# Nanobody substitutions at a helix and strand site of an EthD domain

A surface that mixes charged and hydrophobic side chains poses a double problem: a binder must cover the nonpolar groups without depriving the neighbouring charges of water or polar partners. The helices and strands of an EthD domain-containing protein from Sphingomonadaceae presented such a site to a nanobody (VHH).

Target sequence: MMFKVMWLMKRKAGTSMQDLIDYYESTHSVLGAKLFKENNFRPVKYMRKYLHPMGDPMSEGENSRETEPEYDVAMEMWFHSREDFDRLVEFASSEAVADMIIADERRFLDRERRAVFILEEHETHFG

Starting nanobody: QVQLQESGGGLVQAGGSLRLSCAASGNTLGIFYMGWYRQAPGKERELVAGISSSGSTNYADSVKGRFTISRDNAKNTVYLQMNSLKPEDTAVYYCAVAELEGGGFRLRPSYWGQGTQVTVSS

Predicted starting complex, target first:
Amino acid sequence: MMFKVMWLMKRKAGTSMQDLIDYYESTHSVLGAKLFKENNFRPVKYMRKYLHPMGDPMSEGENSRETEPEYDVAMEMWFHSREDFDRLVEFASSEAVADMIIADERRFLDRERRAVFILEEHETHFG
Amino acid sequence: QVQLQESGGGLVQAGGSLRLSCAASGNTLGIFYMGWYRQAPGKERELVAGISSSGSTNYADSVKGRFTISRDNAKNTVYLQMNSLKPEDTAVYYCAVAELEGGGFRLRPSYWGQGTQVTVSS
Repeated sequence: MMFKVMWLMKRKAGTSMQDLIDYYESTHSVLGAKLFKENNFRPVKYMRKYLHPMGDPMSEGENSRETEPEYDVAMEMWFHSREDFDRLVEFASSEAVADMIIADERRFLDRERRAVFILEEHETHFG
Repeated sequence: QVQLQESGGGLVQAGGSLRLSCAASGNTLGIFYMGWYRQAPGKERELVAGISSSGSTNYADSVKGRFTISRDNAKNTVYLQMNSLKPEDTAVYYCAVAELEGGGFRLRPSYWGQGTQVTVSS
């Protein structure tokens, strides 16, 4: 069974969605992939899902108004087990590694507007 | 929300032993580290020992070889066995749990216990 984690993140103030995509894909995700490879971490998936708002005609009240989305990107990592994820967290949370990751995130993300989730999935199969 | 319940502090003579316990309850799914910190009067709170969910341990140099941290994942409980206690170990001991913050991989203590006094007399 896959173990899945999702981060919701907001781009840095004064930047566009394209600025976010450009930096995350060209720089930050490459840094992450290099860290995984060099330290023998092999997530099943490492995905960035950029969130483009879509109008909802069924929305009522405050939700029917044009508003700034709370988050711009959902990043997911998938692992074969919780233990694999815990090993990555233990490595990445060391002071030197965490400081490097955080410094890079500050270049393109608002670190005060984020959330992280372990995903519990329930699926309907269509035969 | 995580609640932490500490126990096991007290007064002990130098050379003696104490065992601290800390049980976590509530939404414990996101806990990646549990540990003990201590704060002596007039000093900053410092890490004593931590343990990851995989069992990896970390100790302050001043307690290595004397203190042992262990964890019961089924009970979400961490223990600190303190042997060969010295007067310098006198402090309020705090249980803490660390969660993964959104963005990056920083683990900082997110929830703290109320503290338990450990006093080591000479």

All structures and effects on binding were computed rather than measured. Residues are numbered sequentially along each chain, not by an antibody scheme. Each candidate was made by substituting nanobody residues in the best design so far and was compared with that design.

## The CDR1 and CDR3 loops

The first candidate had tryptophan in place of Leu29 and methionine in place of Phe105. Leu29 had touched target Ile118 and made a backbone hydrogen bond to Arg82, while Phe105 had rested against target Trp7, Leu88, Val89 and Ala92. Predicted binding was reduced. The complex could not be modelled reliably, and neither substitution could be singled out.

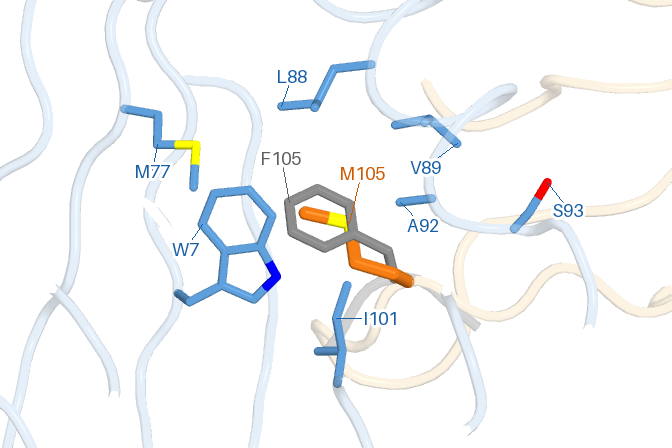
Methionine (orange, new) in place of Phe105 (gray, old), with target residues in blue, including Trp7, Leu88, Val89 and Ala92. Throughout, dashed lines are the polar contacts of just the one model drawn; the discussion ignores those that don't recur across predictions.

Glycine was next put in place of Glu99, a CDR3 residue with no persistent target contact. The substitution was predicted to be neutral and was not kept. Glycine also stayed clear of the target, and binder Arg106 lost its contact with target Ile102 at no evident cost.

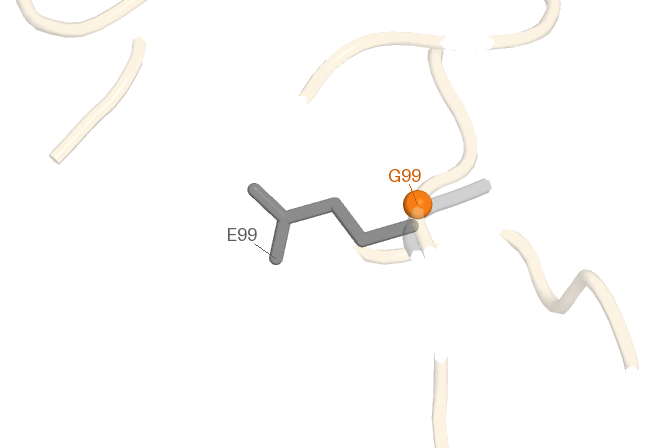
Glycine in place of Glu99, with no target residue near enough to draw.

Asparagine in place of Tyr33 was combined with valine in place of Glu101. The tyrosine had made no lasting contact, and the glutamate had only grazed target Arg111. The pair was predicted to be deleterious. No dependable binding geometry emerged, and the sparse original contacts did not explain the loss.

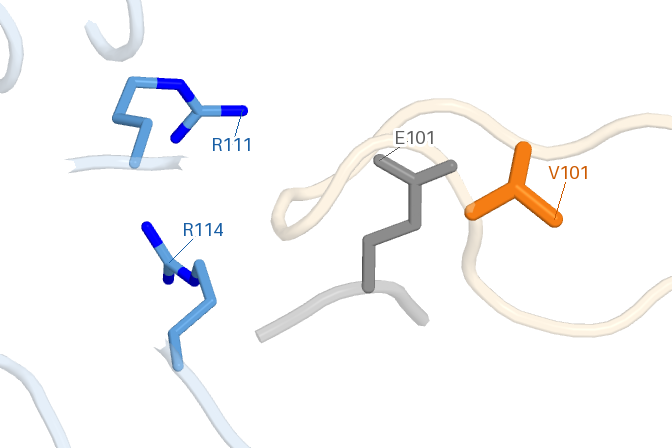
Valine in place of Glu101, near target Arg111 and Arg114.

Another candidate carried serine in place of Gly104, whose backbone had hydrogen-bonded to target Glu105. Predicted binding was improved, and this became the best design so far. The serine gave up that bond and only brushed target Arg111 and Arg114, while binder Leu107 lost contact with target Val89. However, binder Gly103 gained a backbone hydrogen bond to target Trp7, suggesting that the less flexible serine helped by shaping the loop.

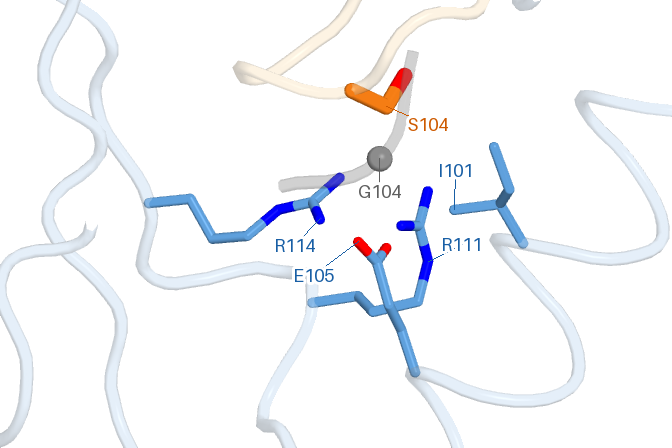
Serine in place of Gly104, with target Ile101, Glu105, Arg111 and Arg114.

## Charged residues of the target helices

Phenylalanine in place of Leu29 was paired with alanine in place of Ser56. The leucine backbone had hydrogen-bonded to target Arg82, and the serine to target Glu90. Together they were predicted to be deleterious. Phe29 kept the backbone bond and reached target Ile118, but Ala56 scarcely met Glu90, and binder Ser52 also lost its bond to that carboxylate. These polar losses may have outweighed the contacts gained, although the substitutions were not tested separately.

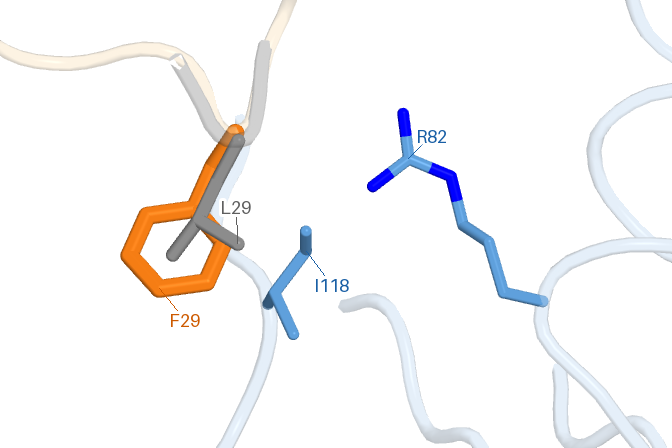
Phenylalanine in place of Leu29, beside target Arg82 and Ile118.

The next candidate had tyrosine in place of Phe32 and isoleucine in place of Ser53. Phe32 had lain against target Arg82, Phe85, Asp86 and Val89, and Ser53 had hydrogen-bonded to Asp86. Predicted binding was reduced. The tyrosine formed hydrogen bonds to Arg82 and Asp86 but left Phe85, the isoleucine touched Asp86 without bonding, and binder Ser56 lost its bond to target Glu90. Poorer ring packing and lost CDR2 hydrogen bonds could both have contributed.

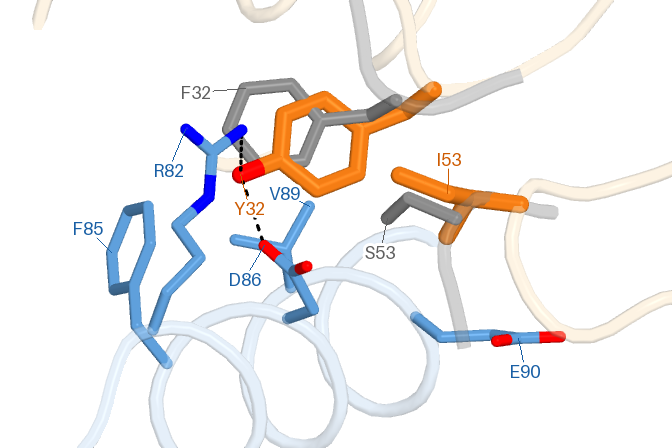
Tyrosine in place of Phe32 and isoleucine in place of Ser53, with target Arg82, Phe85, Asp86, Val89 and Glu90.

Arginine was tried in place of Ile31, which had made only marginal contact with target Arg82. It was predicted to be strongly deleterious, and no reliable complex was obtained. Repulsion between the neighbouring arginines was a plausible cause.

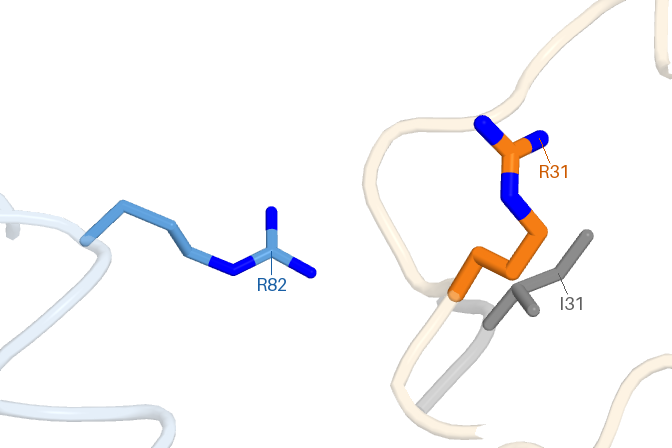
Arginine in place of Ile31, near target Arg82.

In CDR3, tyrosine was put in place of Arg106, which had formed a salt bridge with target Asp99 and leaned on Ile102. Predicted binding was greatly reduced. The nanobody's placement became uncertain, probably in part because an uncharged ring could not reproduce the ion pair.

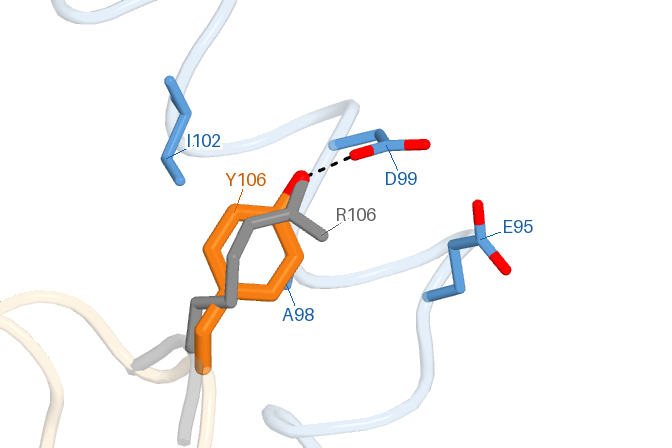
Tyrosine in place of Arg106, with target Glu95, Ala98, Asp99 and Ile102.

Threonine in place of Ser54 came with asparagine in place of Gly102. Ser54 had touched target Asp86 and hydrogen-bonded to Glu90, while the Gly102 backbone had bonded to target Arg114. The combination was predicted to be beneficial, and both were carried forward with Ser104. The original bonds persisted, Thr54 extended its packing to target Arg87 and Glu90, and Asn102 added a hydrogen bond to the backbone of target Arg111. Either addition might explain the gain, which came despite binder Phe105 losing contact with target Leu88.

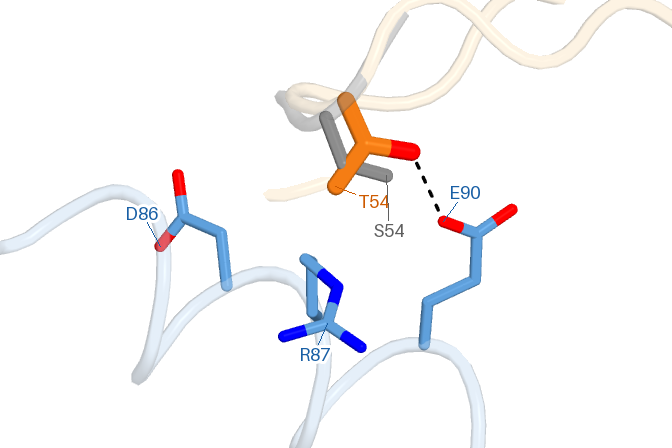
Threonine in place of Ser54, with target Asp86, Arg87 and Glu90.

## The hydrophobic patch and adjoining strands

Tyrosine in place of Phe32 was then examined alone, where the ring had still contacted target Arg82, Phe85, Asp86 and Val89. It was predicted to be deleterious. Tyrosine retained all those neighbours and added a hydrogen bond to Arg82, so the contacts did not account for the result. Partly removing its hydroxyl from water may have cost more than the bond returned.

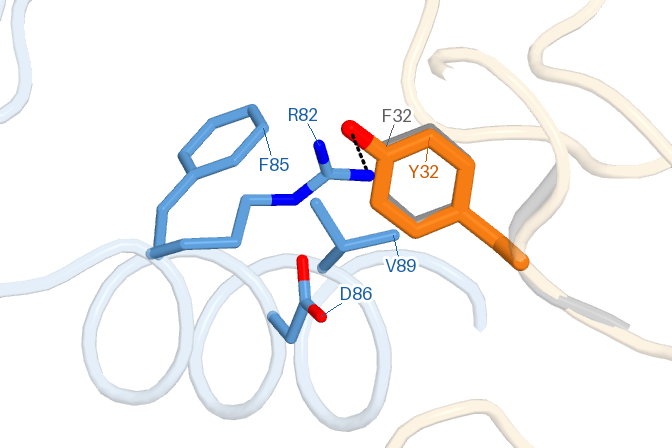
Tyrosine in place of Phe32, among target Arg82, Phe85, Asp86 and Val89.

Isoleucine was introduced in place of Phe105, whose ring had covered target Trp7, Val89 and Ala92. Predicted binding was sharply reduced. Isoleucine kept Ala92 but exchanged Trp7 and Val89 for target Ala98 and Ile101, and binder Ser104 lost contact with target Ile102. The patch appeared to need the reach and flat face of a ring, a reading also compatible with the earlier methionine candidate.

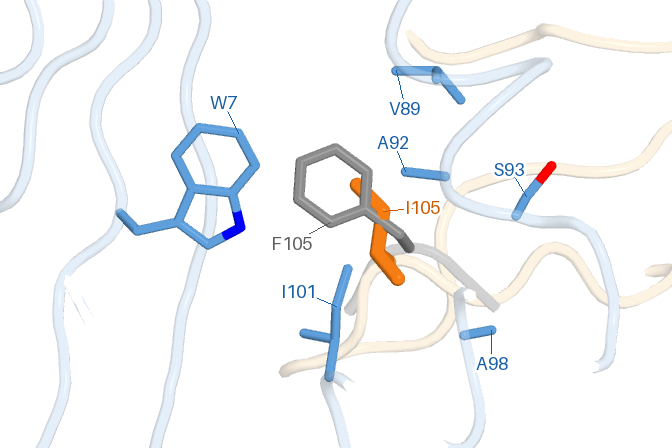
Isoleucine in place of Phe105, with target Trp7, Val89, Ala92, Ala98 and Ile101.

A further candidate had leucine in place of Gly103, which by then made backbone hydrogen bonds to target Trp7 and Arg114. The substitution was predicted to be strongly deleterious. Leucine pressed against the same residues but bonded to neither, suggesting that its side chain obstructed the close approach of the backbone.

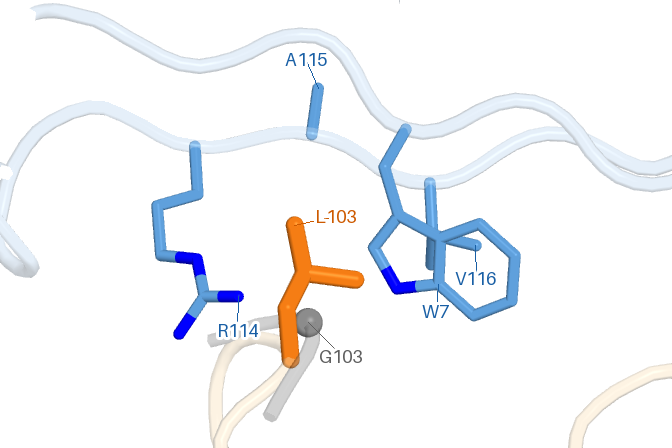
Leucine in place of Gly103, with target Trp7, Arg114, Ala115 and Val116.

Serine in place of Asn102 was combined with alanine in place of Ser104. Asn102 had hydrogen-bonded to target Arg111 and Arg114, and Ser104 had come to rest against target Ile102. Predicted binding was greatly reduced. Ala104 kept that contact, while Ser102 held its backbone bond to Arg114 and touched target Ala115 but lost Arg111. Binder Gly103 also lost its bonds to target Trp7 and Arg114, pointing to a loop rearrangement that either substitution could have caused.

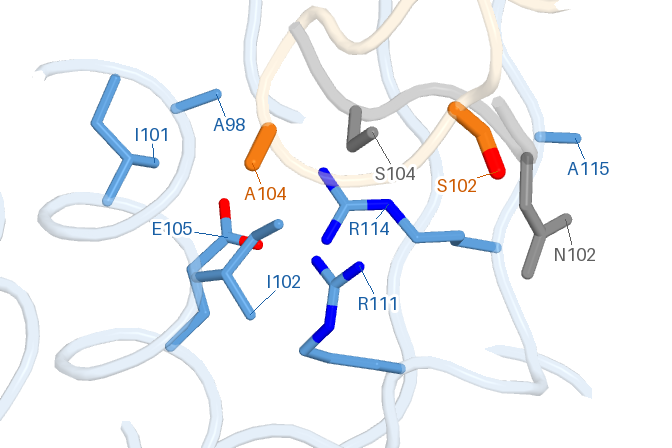
Serine in place of Asn102 and alanine in place of Ser104, with target residues including Ile102, Arg111, Arg114 and Ala115.

## The rim of the interface

In CDR2, phenylalanine was put in place of Ser52, which at this stage only skimmed target Glu90. Predicted binding was improved, and Phe52 joined the best design so far. The ring lay against Glu90, while binder Phe105 regained target Leu88 and binder Leu107 regained target Val89. The larger side chain probably filled unused space and helped seat the nanobody along the helix.

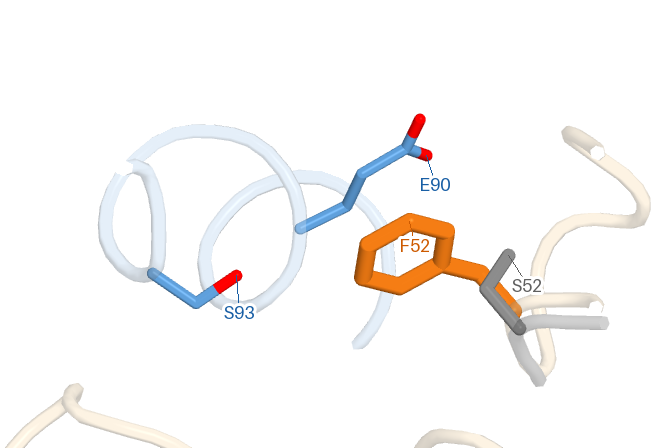
Phenylalanine in place of Ser52, near target Glu90 and Ser93.

Lysines were introduced in place of Tyr33 and Asn58, neither of which had consistently touched the target. Predicted binding was unchanged, and the pair was not retained. Neither lysine found a stable partner, so the added charges were probably too remote to matter.

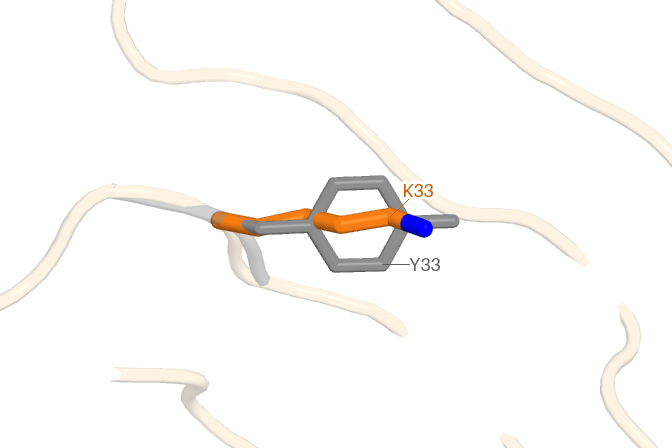
Lysine in place of Tyr33, with no target residue within drawing range.

Methionine in place of Leu100 accompanied isoleucine in place of Leu107. Both leucines had contacted target Val89, and Leu107 had also met target Ser93. This candidate was predicted to be neutral and was set aside. Ile107 preserved its contacts, whereas Met100 left Val89 and lightly touched target Trp7 and Phe85. These positions seemed to tolerate similar nonpolar side chains, though opposing effects could have cancelled.

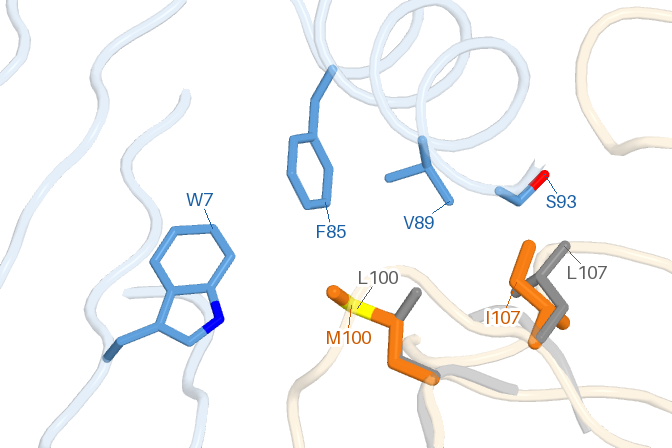
Methionine in place of Leu100 and isoleucine in place of Leu107, with target Trp7, Phe85, Val89 and Ser93.

Lysine was tested alone in place of Asn58, which had no regular partner on the target. Predicted binding was unchanged, and asparagine was kept. The lysine likewise made no lasting contact, as expected for a position outside the interface.

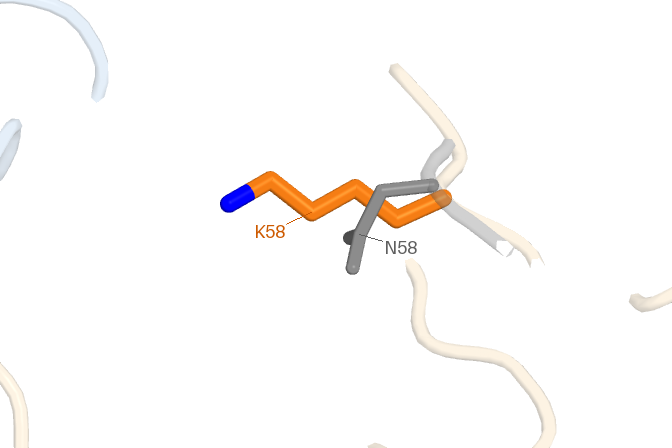
Lysine in place of Asn58, with no target residue close enough to show.

Lysine was also tested alone in place of Tyr33, which had likewise lacked a stable contact. It was predicted to be neutral and was not adopted. Lys33 did not engage the target, and the single substitutions together suggested that the earlier lysine pair had concealed no opposing effects.

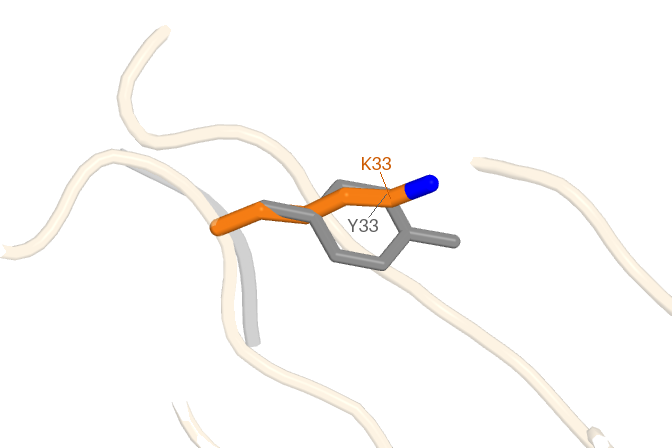
Lysine in place of Tyr33, too far from the target for any of its residues to be drawn.

## The interface as a whole

The best design overall carried phenylalanine in place of Ser52, threonine in place of Ser54, asparagine in place of Gly102 and serine in place of Gly104. Its predicted binding was greatly improved over the start, and its interface was modelled with confidence.

Final nanobody: QVQLQESGGGLVQAGGSLRLSCAASGNTLGIFYMGWYRQAPGKERELVAGIFSTGSTNYADSVKGRFTISRDNAKNTVYLQMNSLKPEDTAVYYCAVAELENGSFRLRPSYWGQGTQVTVSS

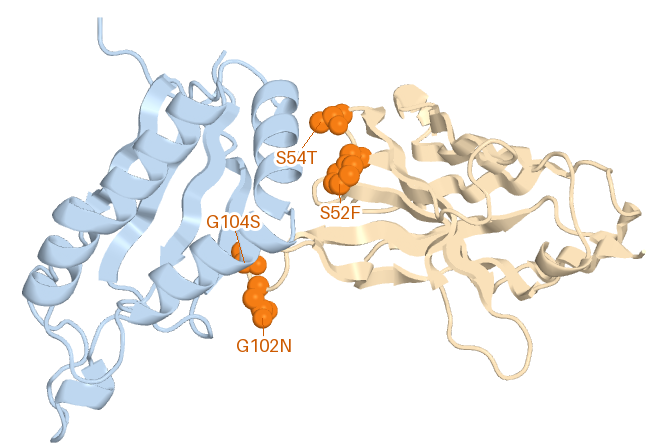
The final complex, with the target in pale blue, the nanobody in pale orange and the side chains that differ from the start as orange spheres.

The predictions favored phenylalanine at binder position 32, against target Phe85 and Val89, and at position 105, against target Trp7, Leu88, Val89 and Ala92, with aliphatic support from positions 100 and 107. Target Asp86 and Glu90 were suited by hydroxyl side chains at binder positions 53, 54 and 56, with a ring at 52 covering Glu90. Target Asp99 was matched by the positive charge of binder Arg106.

Beside target Trp7 and Arg114, the predictions favored backbone hydrogen bonding from a loop with glycine at 103, flanked by Asn102 and Ser104. Loop shape may have mattered most here, since the bond from Asn102 to target Arg111 was absent from the final model. The predictions argued against a bulky side chain at binder position 103, a nonaromatic residue at 105, tyrosine at 32 or 106, and arginine at 31, next to target Arg82.